The site on the small subunit of an Actinomycetes nitrite reductase (NADH) posed a problem of mixed chemistry. Greasy side chains, acidic groups and exposed backbone lay close together, so a nanobody had to cover the first without leaving the others short of polar partners. Nothing here was measured at the bench: every structure and every verdict on a swap came from computation.

Target sequence: MSWVTVGHVRDLTPGEGRTFVVDGHQIAVFLLPDGSLRATAAVCPHKGGPLADGQIDSNVVVCPLHQYAFAFESGLCTTGEVEAVPVYAARLLNEEIHIRL

Starting nanobody: DVQLQASGGGSVQAGGSLRLSCVASQNILDFYSFGWYRQVPGSQRERVALIVGSRTFYAGSVEGRFTISRDNAKNSIYLQMNNLKPEDSAVYYCRAVNDDGYWGQGTQVTVSS

Predicted complex (target, then binder):
Amino acid sequence: MSWVTVGHVRDLTPGEGRTFVVDGHQIAVFLLPDGSLRATAAVCPHKGGPLADGQIDSNVVVCPLHQYAFAFESGLCTTGEVEAVPVYAARLLNEEIHIRL
Amino acid sequence: DVQLQASGGGSVQAGGSLRLSCVASQNILDFYSFGWYRQVPGSQRERVALIVGSRTFYAGSVEGRFTISRDNAKNSIYLQMNNLKPEDSAVYYCRAVNDDGYWGQGTQVTVSS
């Protein structure tokens, strides 16, 4: 597994997520209020909701369609019986966003 | 382990300026985001400024008055605080974050009217 560049920090805002496309994968990257990064697949496993538009705190993203919450650490749904969303290691290097696929 | 040393606090009259400094023990500025937080007794720490790469973000209460900056050669992050108000009085902390998070020791800022 290796790190791939998916985007640039100019596209991010603290407290929000943004969808990036890399190698045909849609990845949601979230900039937490403290400046750390989190990454998940962009499509909610329940009914395809856009996770990058979800509300976040330090631990979870809430899908905007049906309000299922998924943990950034594991991808597990914490609020219901929904399959896990893929999660990815994310890091900042200079101005770039890197994800480990 | 990263250690952060914050300094530059003090007492100033309203309208004055102070510059806080945060020196990291390791050369980490390219790999971490940095923030300045403040805390008054009885409240949670409030983020007042954040720098992510070259991007800067501010709390609304300090925007236009405070500037976060970095100096890679000195492995340091700064907070320039201008036009200080009594409500800016607090203990100020710097924080570095990537996968892990580290806090500096607090430095007291007191603004008298």
């Amino acid at each position: 597994m290796s790190w791939v560049t998916v985007g640039h920090v100019r596209d991010l805002t603290p407290g929000e997520g943004r969808t990036f496309v890399v190698d045909g994968h849609q990845i949601a990257v979230f900039l937490l209020p403290d400046g750390s990064l989190r990454a998940t697949a962009a499509v909610c496993p329940h009914k395809g909701g856009p996770l990058a538009d979800g509300q976040i705190d330090s631990n979870v993203v809430v899908c905007p369609l049906h309000q299922y919450a998924f943990a950034f650490e594991s991808g597990l749904c914490t609020t219901g019986e929904v399959e896990a969303v893929p999660v990815y290691a994310a890091r900042l290097l200079n101005e770039e966003i890197h994800i480990r696929l | 382990d990263v250690q952060l040393q914050a300094s530059g606090g003090g007492s100033v009259q309203a309208g004055g300026s102070l510059r806080l400094s945060c020196v990291a023990s390791q050369n980490i500025l390219d790999f971490y985001s940095f923030g300045w937080y403040r805390q008054v007794p009885g409240s949670q720490r409030e983020r007042v400024a954040l720098i992510v790469g070259s991007r800067t973000f501010y709390a609304g209460s300090v925007e236009g008055r405070f500037t976060i900056s970095r100096d890679n050669a000195k492995n340091s992050i700064y907070l320039q605080m201008n036009n200080l108000k009594p409500e800016d009085s607090a203990v100020y902390y710097c924080r570095a974050v990537n996968d892990d998070g580290y806090w500096g020791q607090g430095t007291q800022v007191t603004v008298s009217s």

Residues were numbered sequentially along each chain, not by an antibody scheme. In the starting model, the nanobody's CDR1 lay against target Gly35, Leu93 and Asn94. CDR2 stretched from a short target helix carrying Val9 and Arg10 to neighbouring loops, and CDR3 met target Asp34 through Ser36. Each round made one swap in the template, meaning the best design up to that point.

## Round 1: Arg55Lys

When Arg55Lys was introduced into CDR2, predicted binding stayed about the same. The arginine had hydrogen-bonded to the backbone of target Val9, Arg10 and Leu12, and rested against Arg10. Lysine kept all of this except the Val9 bond, suggesting that either long, positive side chain could serve these backbone oxygens. The template was unchanged.

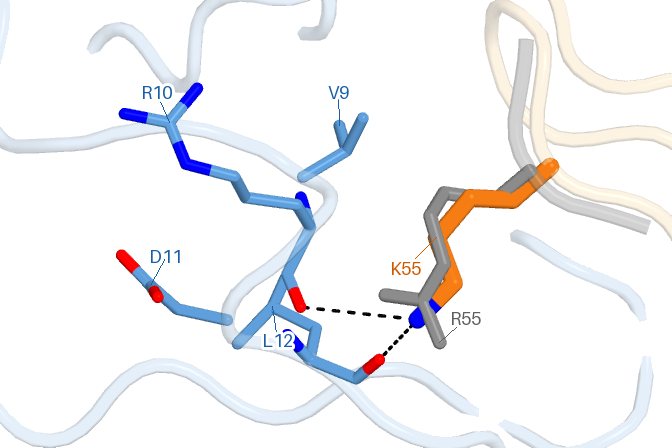
Arg55Lys beside target Val9, Arg10, Asp11 and Leu12, with the old side chain gray, the new one orange and the target blue. These views use one predicted model apiece and draw its polar contacts as dashes; the text goes by what most predictions agree on, which may be fewer bonds.

## Round 2: Asn98Gln

Next came the Asn98Gln variant, whose predicted binding was weaker than the template's. This CDR3 asparagine had only grazed target Ser36, and glutamine found no lasting partner. Binder Tyr32 gained contacts with target Leu37 and Leu92, but binder Asp30, Phe31 and Val97 let go of target Asn94, Leu93 and Asp34, respectively. The swap probably acted indirectly, through the loop's shape.

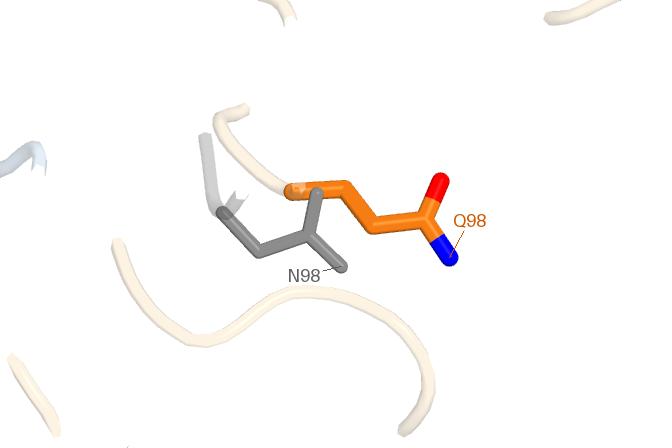
Asn98Gln, with no target residue near enough to draw.

## Round 3: Arg95Gly

Introduced into the template, Arg95Gly produced a large predicted loss in binding. The CDR3 arginine had formed a salt bridge with target Asp34, and with glycine no reliable complex emerged. A carboxylate is costly to bury without a countercharge, so this pair likely anchored the interface.

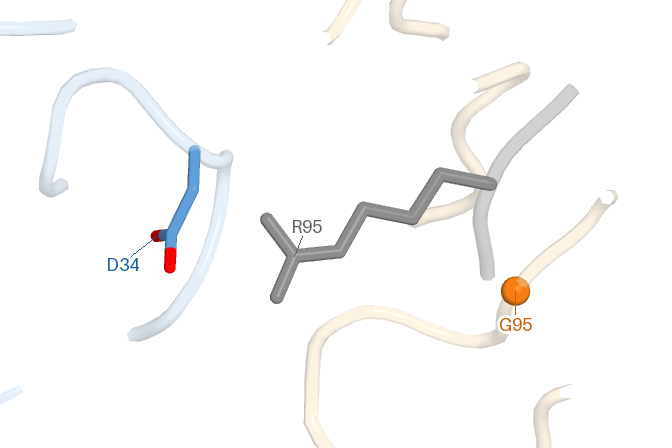
Arg95Gly beside target Asp34.

## Round 4: Tyr32Gly

According to the prediction, the Tyr32Gly variant bound worse than the template. Tyrosine and glycine alike merely brushed target Leu92 from CDR1. However, neighbouring Asp30 lost its backbone hydrogen bond to target Asn94, Phe31 left target Leu93, and Val97 left target Gly35, while binder Arg95 gained packing on Asp34. Replacing a ring with flexible glycine may have loosened CDR1.

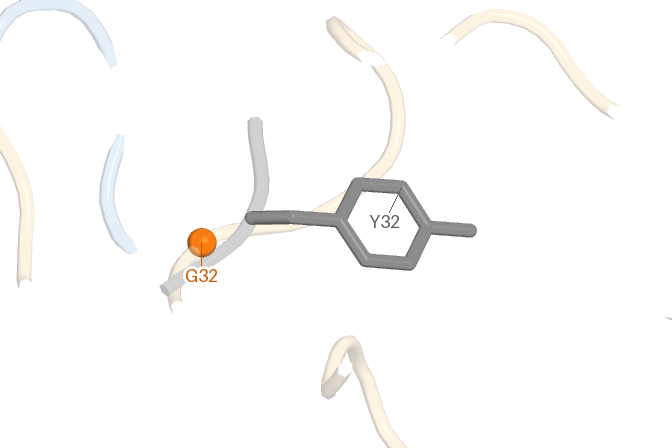
Tyr32Gly, with no target residue within drawing distance.

## Round 5: Asn98Leu

With Asn98Leu in the binder, predicted binding weakened sharply, and the nanobody could not be placed with confidence. Losing a faint touch on target Ser36 hardly explained that. Since both glutamine and leucine fared worse, asparagine's short, polar side chain may have supported the conformation of CDR3.

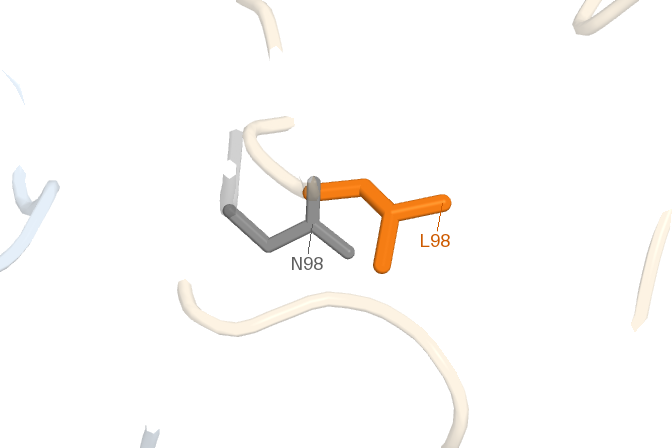
Asn98Leu, with no target residue close enough to show.

## Round 6: Val97Gly

For the Val97Gly variant, computed binding was far weaker than the template's. From CDR3, valine had lain across target Asp34, Gly35 and Ser36, and glycine left no dependable binding arrangement. A branched side chain can both cover a surface and stiffen its own backbone, and either role could have mattered.

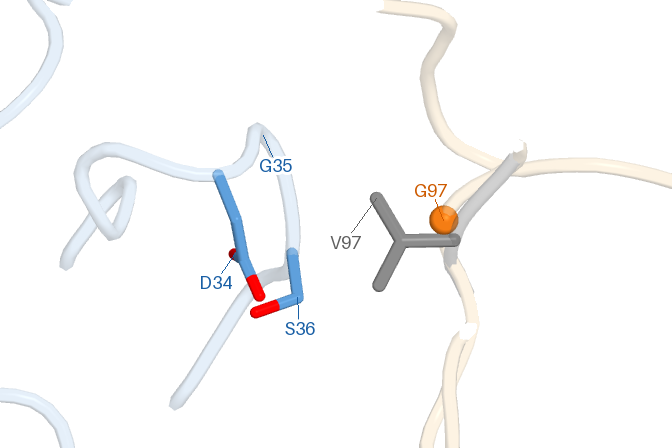
Val97Gly laid onto the earlier design's pose, beside target Asp34, Gly35 and Ser36.

## Round 7: Gly53Arg

Placed in CDR2, Gly53Arg produced a steep loss in predicted binding. Glycine had skimmed target Leu92, Asn94 and Glu95, whereas arginine yielded no convincing complex. A nearby glutamate might seem to invite a positive charge, but there was probably too little room for so long a side chain.

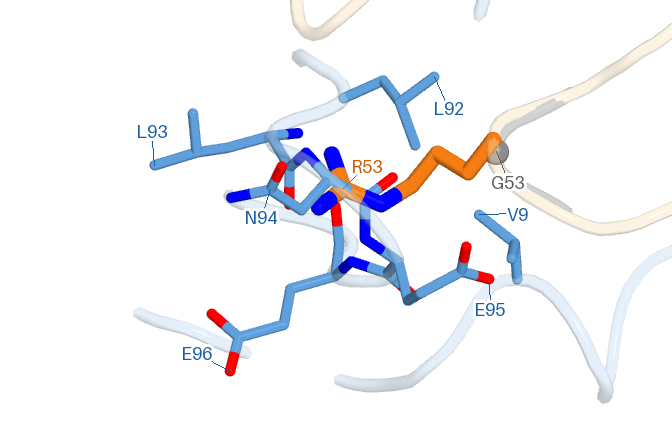
Gly53Arg laid onto the earlier design's pose, beside target Val9 and Leu92 through Glu96.

## Round 8: Leu29Phe

The Leu29Phe variant was predicted to bind better than the template. Neither side chain held a steady target contact, but the rest of CDR1 changed partners. Binder Tyr32 now packed against target Ser36 and Leu37 and hydrogen-bonded to the Leu37 backbone. Binder Asp30, Phe31 and Val97 released target Asn94, Leu93 and Asp34.

The ring may have reseated CDR1, although Asn98Gln had caused a similar exchange and fared worse, so those contacts were not the whole explanation. Leu29Phe joined the template.

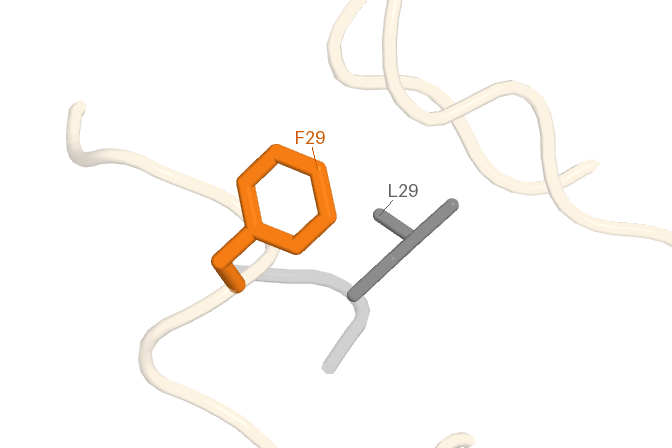
Leu29Phe, with no target residue near enough to draw.

## Round 9: Asp99Glu

When Asp99Glu was introduced, predicted binding stayed roughly level. Neither acid made a persistent contact with the target from this CDR3 position. With the charge conserved, an extra methylene apparently mattered little, and the template kept its aspartate.

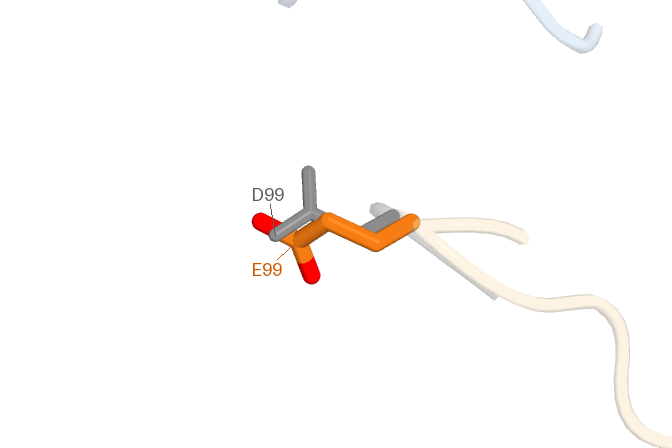
Asp99Glu, with no target residue within drawing distance.

## Round 10: Leu50Phe

The Leu50Phe variant came next, and its modelled binding was much weaker than the template's. The CDR2 leucine had fitted against target Pro14, Asp34 and Gly35, and phenylalanine kept only Pro14 and Gly35. In the binder's framework, Arg47 lost its hydrogen bond to the target Pro33 backbone, while Tyr37 gained packing and a hydrogen bond at Asp34. The rigid ring was plausibly too bulky for this spot.

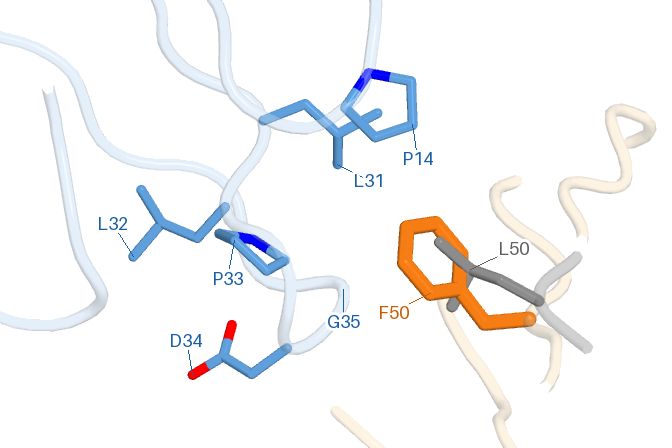
Leu50Phe beside target Pro14 and Leu31 through Gly35.

## Round 11: Thr56Ile

Introduced into CDR2, Thr56Ile produced a gain in predicted binding. Neither residue touched the target steadily. Yet binder Tyr37 now hydrogen-bonded to the backbone of target Pro33 and Asp34 and packed against Asp34, while Arg47 gave up its Pro33 bond and Leu50 left Asp34.

Isoleucine may have steadied the strand it sat on. Leu50Phe had brought a similar rearrangement with the opposite result, so that explanation remained tentative. Thr56Ile was carried forward alongside Leu29Phe.

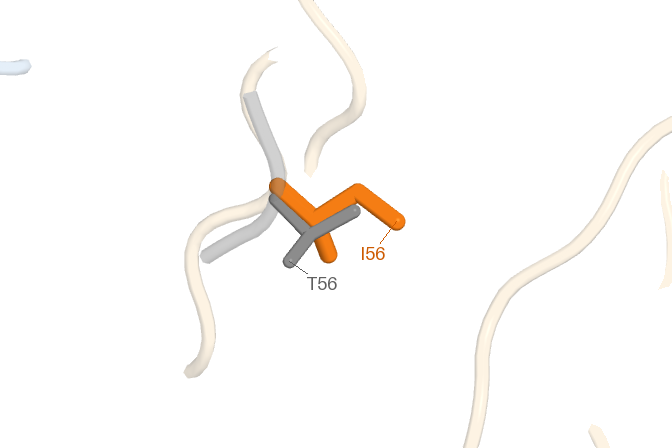
Thr56Ile, with no target residue close enough to show.

## Round 12: Gly53Gln

According to the prediction, the Gly53Gln variant bound worse than the template. Where glycine had hardly touched the target, glutamine pressed against Val9, Leu92 and Glu95 and hydrogen-bonded to the Glu95 backbone. But the nanobody shifted. Binder Phe31 met target Arg91 and Leu93, and Arg47 regained its Pro33 bond, while Tyr32 lost its hold on target Ser36 and Leu37. As with arginine, making room for a side chain seemed to cost more than it returned.

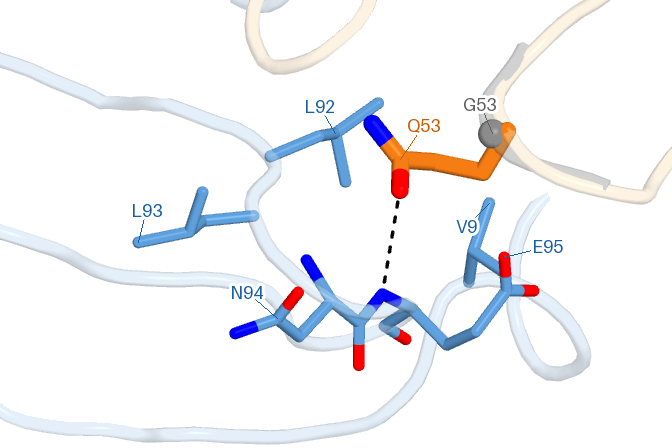
Gly53Gln beside target Val9 and Leu92 through Glu95.

## Round 13: Ser54Ala

With Ser54Ala in CDR2, predicted binding weakened. Serine had hydrogen-bonded to target Glu95 through both its backbone and its side chain, and alanine kept only the backbone bond. Since the swap removed just a hydroxyl, that small polar link was the likely difference.

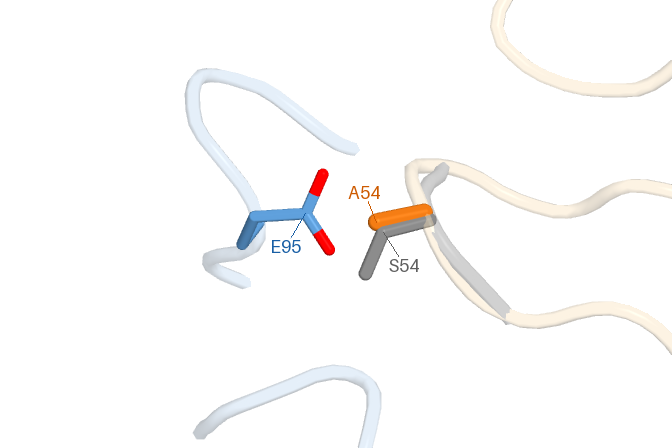
Ser54Ala beside target Glu95.

## Round 14: Tyr32Gly

Tyr32Gly was assessed again, and its predicted binding was far weaker than that of the current template. By now, tyrosine packed against target Ser36, Leu37, Arg91 and Leu92 and hydrogen-bonded to the Leu37 backbone. Glycine only grazed Leu92. Binder Arg47 and Leu50 also lost target Pro14, though Val97 picked up Gly35. The same swap cost more than in round 4, presumably because the ring now had more to do.

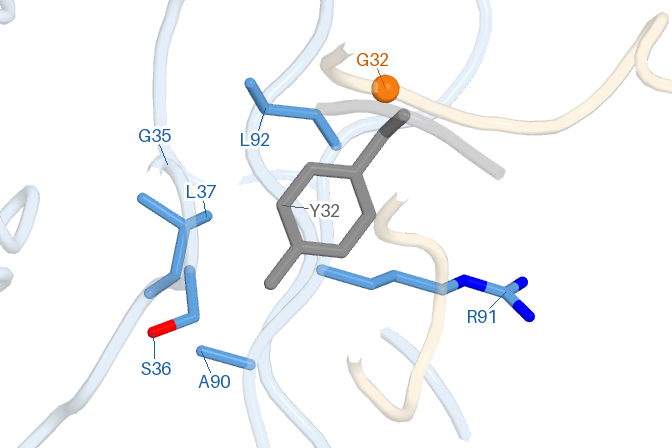
Tyr32Gly beside target Gly35 through Leu37 and Ala90 through Leu92.

## Round 15: Tyr32Met

Introduced into the template, Tyr32Met produced a predicted loss in binding. Methionine still reached target Leu37 and Leu92, but lost Ser36, Arg91 and the hydrogen bond, and binder Val97 also left Ser36. Its milder penalty compared with glycine suggested that greasy bulk did part of the job, while tyrosine's ring and hydroxyl did the rest.

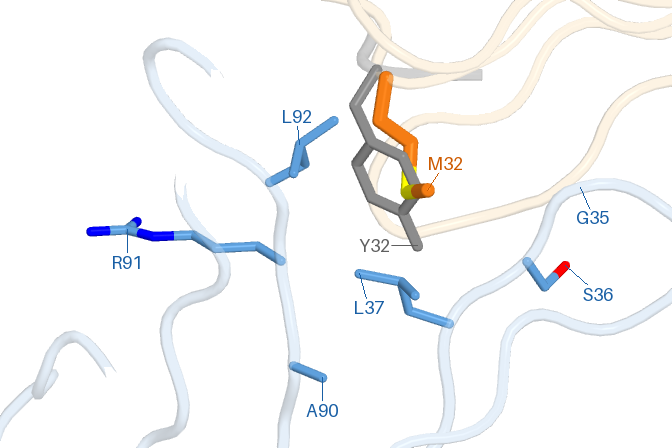
Tyr32Met beside target Gly35 through Leu37 and Ala90 through Leu92.

## Round 16: Phe57Leu

The Phe57Leu variant was predicted to bind far worse than the template. The CDR2 phenylalanine had rested on target Pro14, and leucine gave no trustworthy placement of the nanobody. Aromatic faces pack well against proline rings, and a smaller, branched side chain evidently could not substitute.

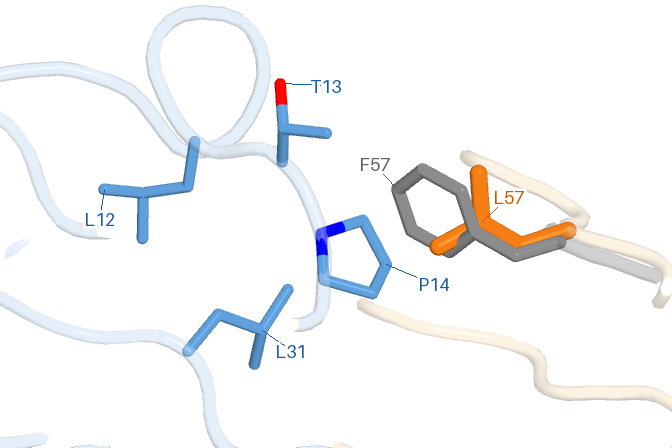
Phe57Leu beside target Leu12, Thr13, Pro14 and Leu31.

## Round 17: Val52Phe

When Val52Phe was introduced into CDR2, predicted binding improved. Valine had reached target Val9 and Leu31. Phenylalanine kept these and extended to Leu12, Leu37 and Leu92, apparently filling a hydrophobic pocket that valine had left partly empty. Binder Phe57 gained target Thr13, and Arg95 gained a hydrogen bond to target Ser36, although Tyr32 stopped packing there. Val52Phe entered the template.

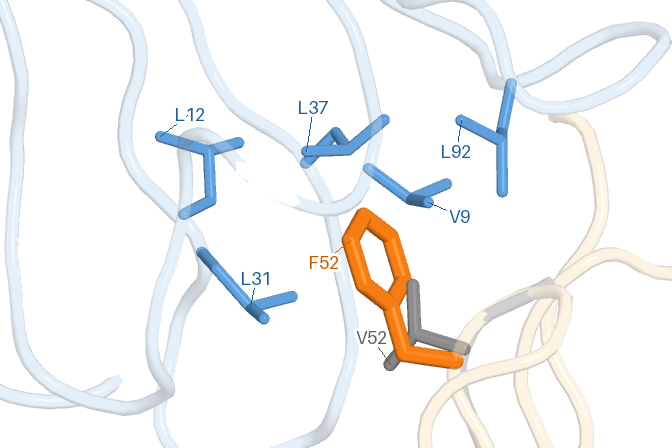
Val52Phe among target Val9, Leu12, Leu31, Leu37 and Leu92.

## Round 18: Phe57Trp

For the Phe57Trp variant, computed binding was much weaker than the template's. Tryptophan kept target Pro14 but traded Thr13 for Leu31, and binder Arg55 lost its hydrogen bond to the target Val9 backbone. Arg55Lys had shed that bond harmlessly, so the bigger ring's fit was the likelier cause. Together with the leucine result, this suggested a need for both the shape and the size of phenylalanine.

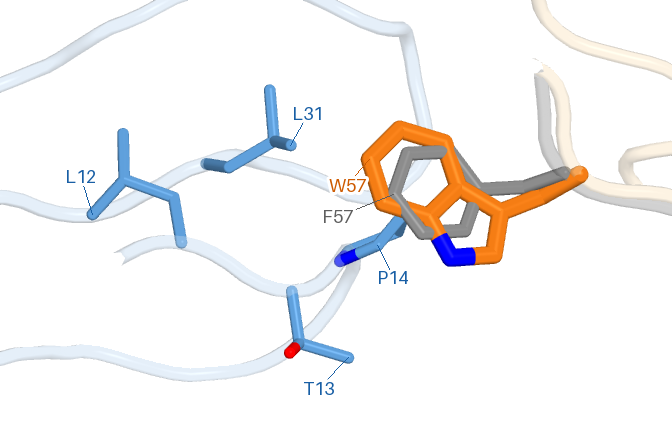
Phe57Trp beside target Leu12, Thr13, Pro14 and Leu31.

## Round 19: Val97Ser

Placed in the template, Val97Ser produced a large loss in predicted binding. Valine had packed against target Ser36, whereas serine touched Gly35 and hydrogen-bonded to the Asp34 backbone. Binder Tyr32 lost target Leu37 and Arg91, Asp30 and Phe31 returned to their starting partners, and Phe52 picked up target Ile97. As with glycine, removing valine's branched bulk seemed to unsettle the interface, and a new hydrogen bond did not compensate.

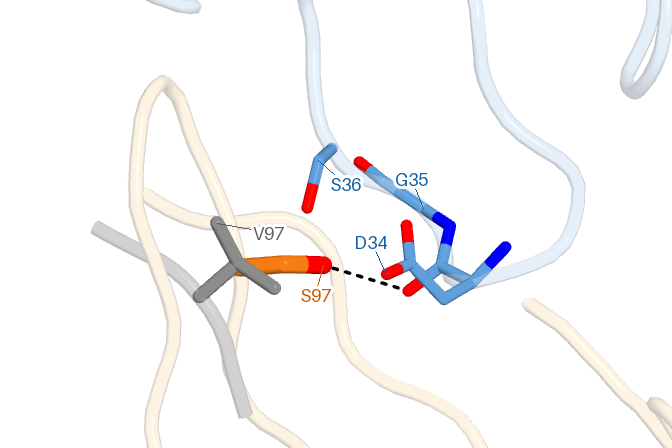
Val97Ser beside target Asp34, Gly35 and Ser36.

## What this target wanted

The best design was Leu29Phe/Val52Phe/Thr56Ile. It was predicted to bind far better than the starting nanobody, with a confidently modelled interface.

Final nanobody: DVQLQASGGGSVQAGGSLRLSCVASQNIFDFYSFGWYRQVPGSQRERVALIFGSRIFYAGSVEGRFTISRDNAKNSIYLQMNNLKPEDSAVYYCRAVNDDGYWGQGTQVTVSS

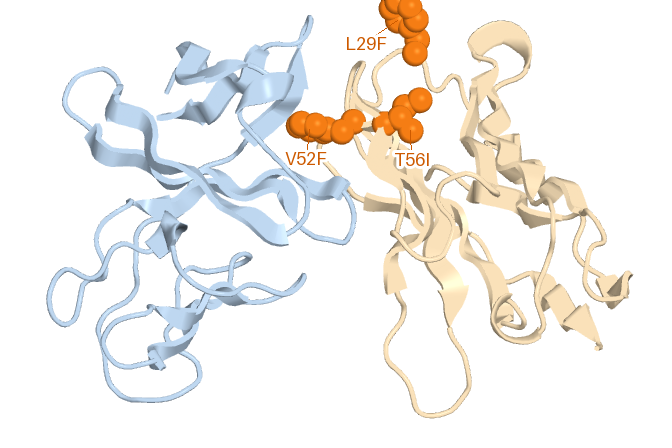
The whole final complex, with the target pale blue, the binder pale orange and the side chains that differ from the start as orange spheres.

The predictions favored aromatic rings at particular binder positions: Phe52 in the target's valine and leucine pocket, Phe57 on target Thr13 and Pro14, and Tyr32 across target Leu37, Arg91 and Leu92. Smaller hydrophobic side chains suited binder Leu50 and Val97. Away from direct contact, Phe29, Ile56 and Asn98 were preferred, perhaps for shaping the binder.

For the polar groups, the predictions favored binder Arg95 against target Asp34, the Ser54 hydroxyl against target Glu95, and arginine or lysine at binder position 55. Binder Ser33 and Tyr37 also hydrogen-bonded to the target backbone from Pro33 to Gly35, though neither was tested by a swap.

The predictions argued against a long side chain at binder position 53, a ring at 50, a smaller or larger residue at 57, and stripping down 32, 95 or 97. They favored adding bulk where the target offered a pocket, while keeping the surrounding anchors in place.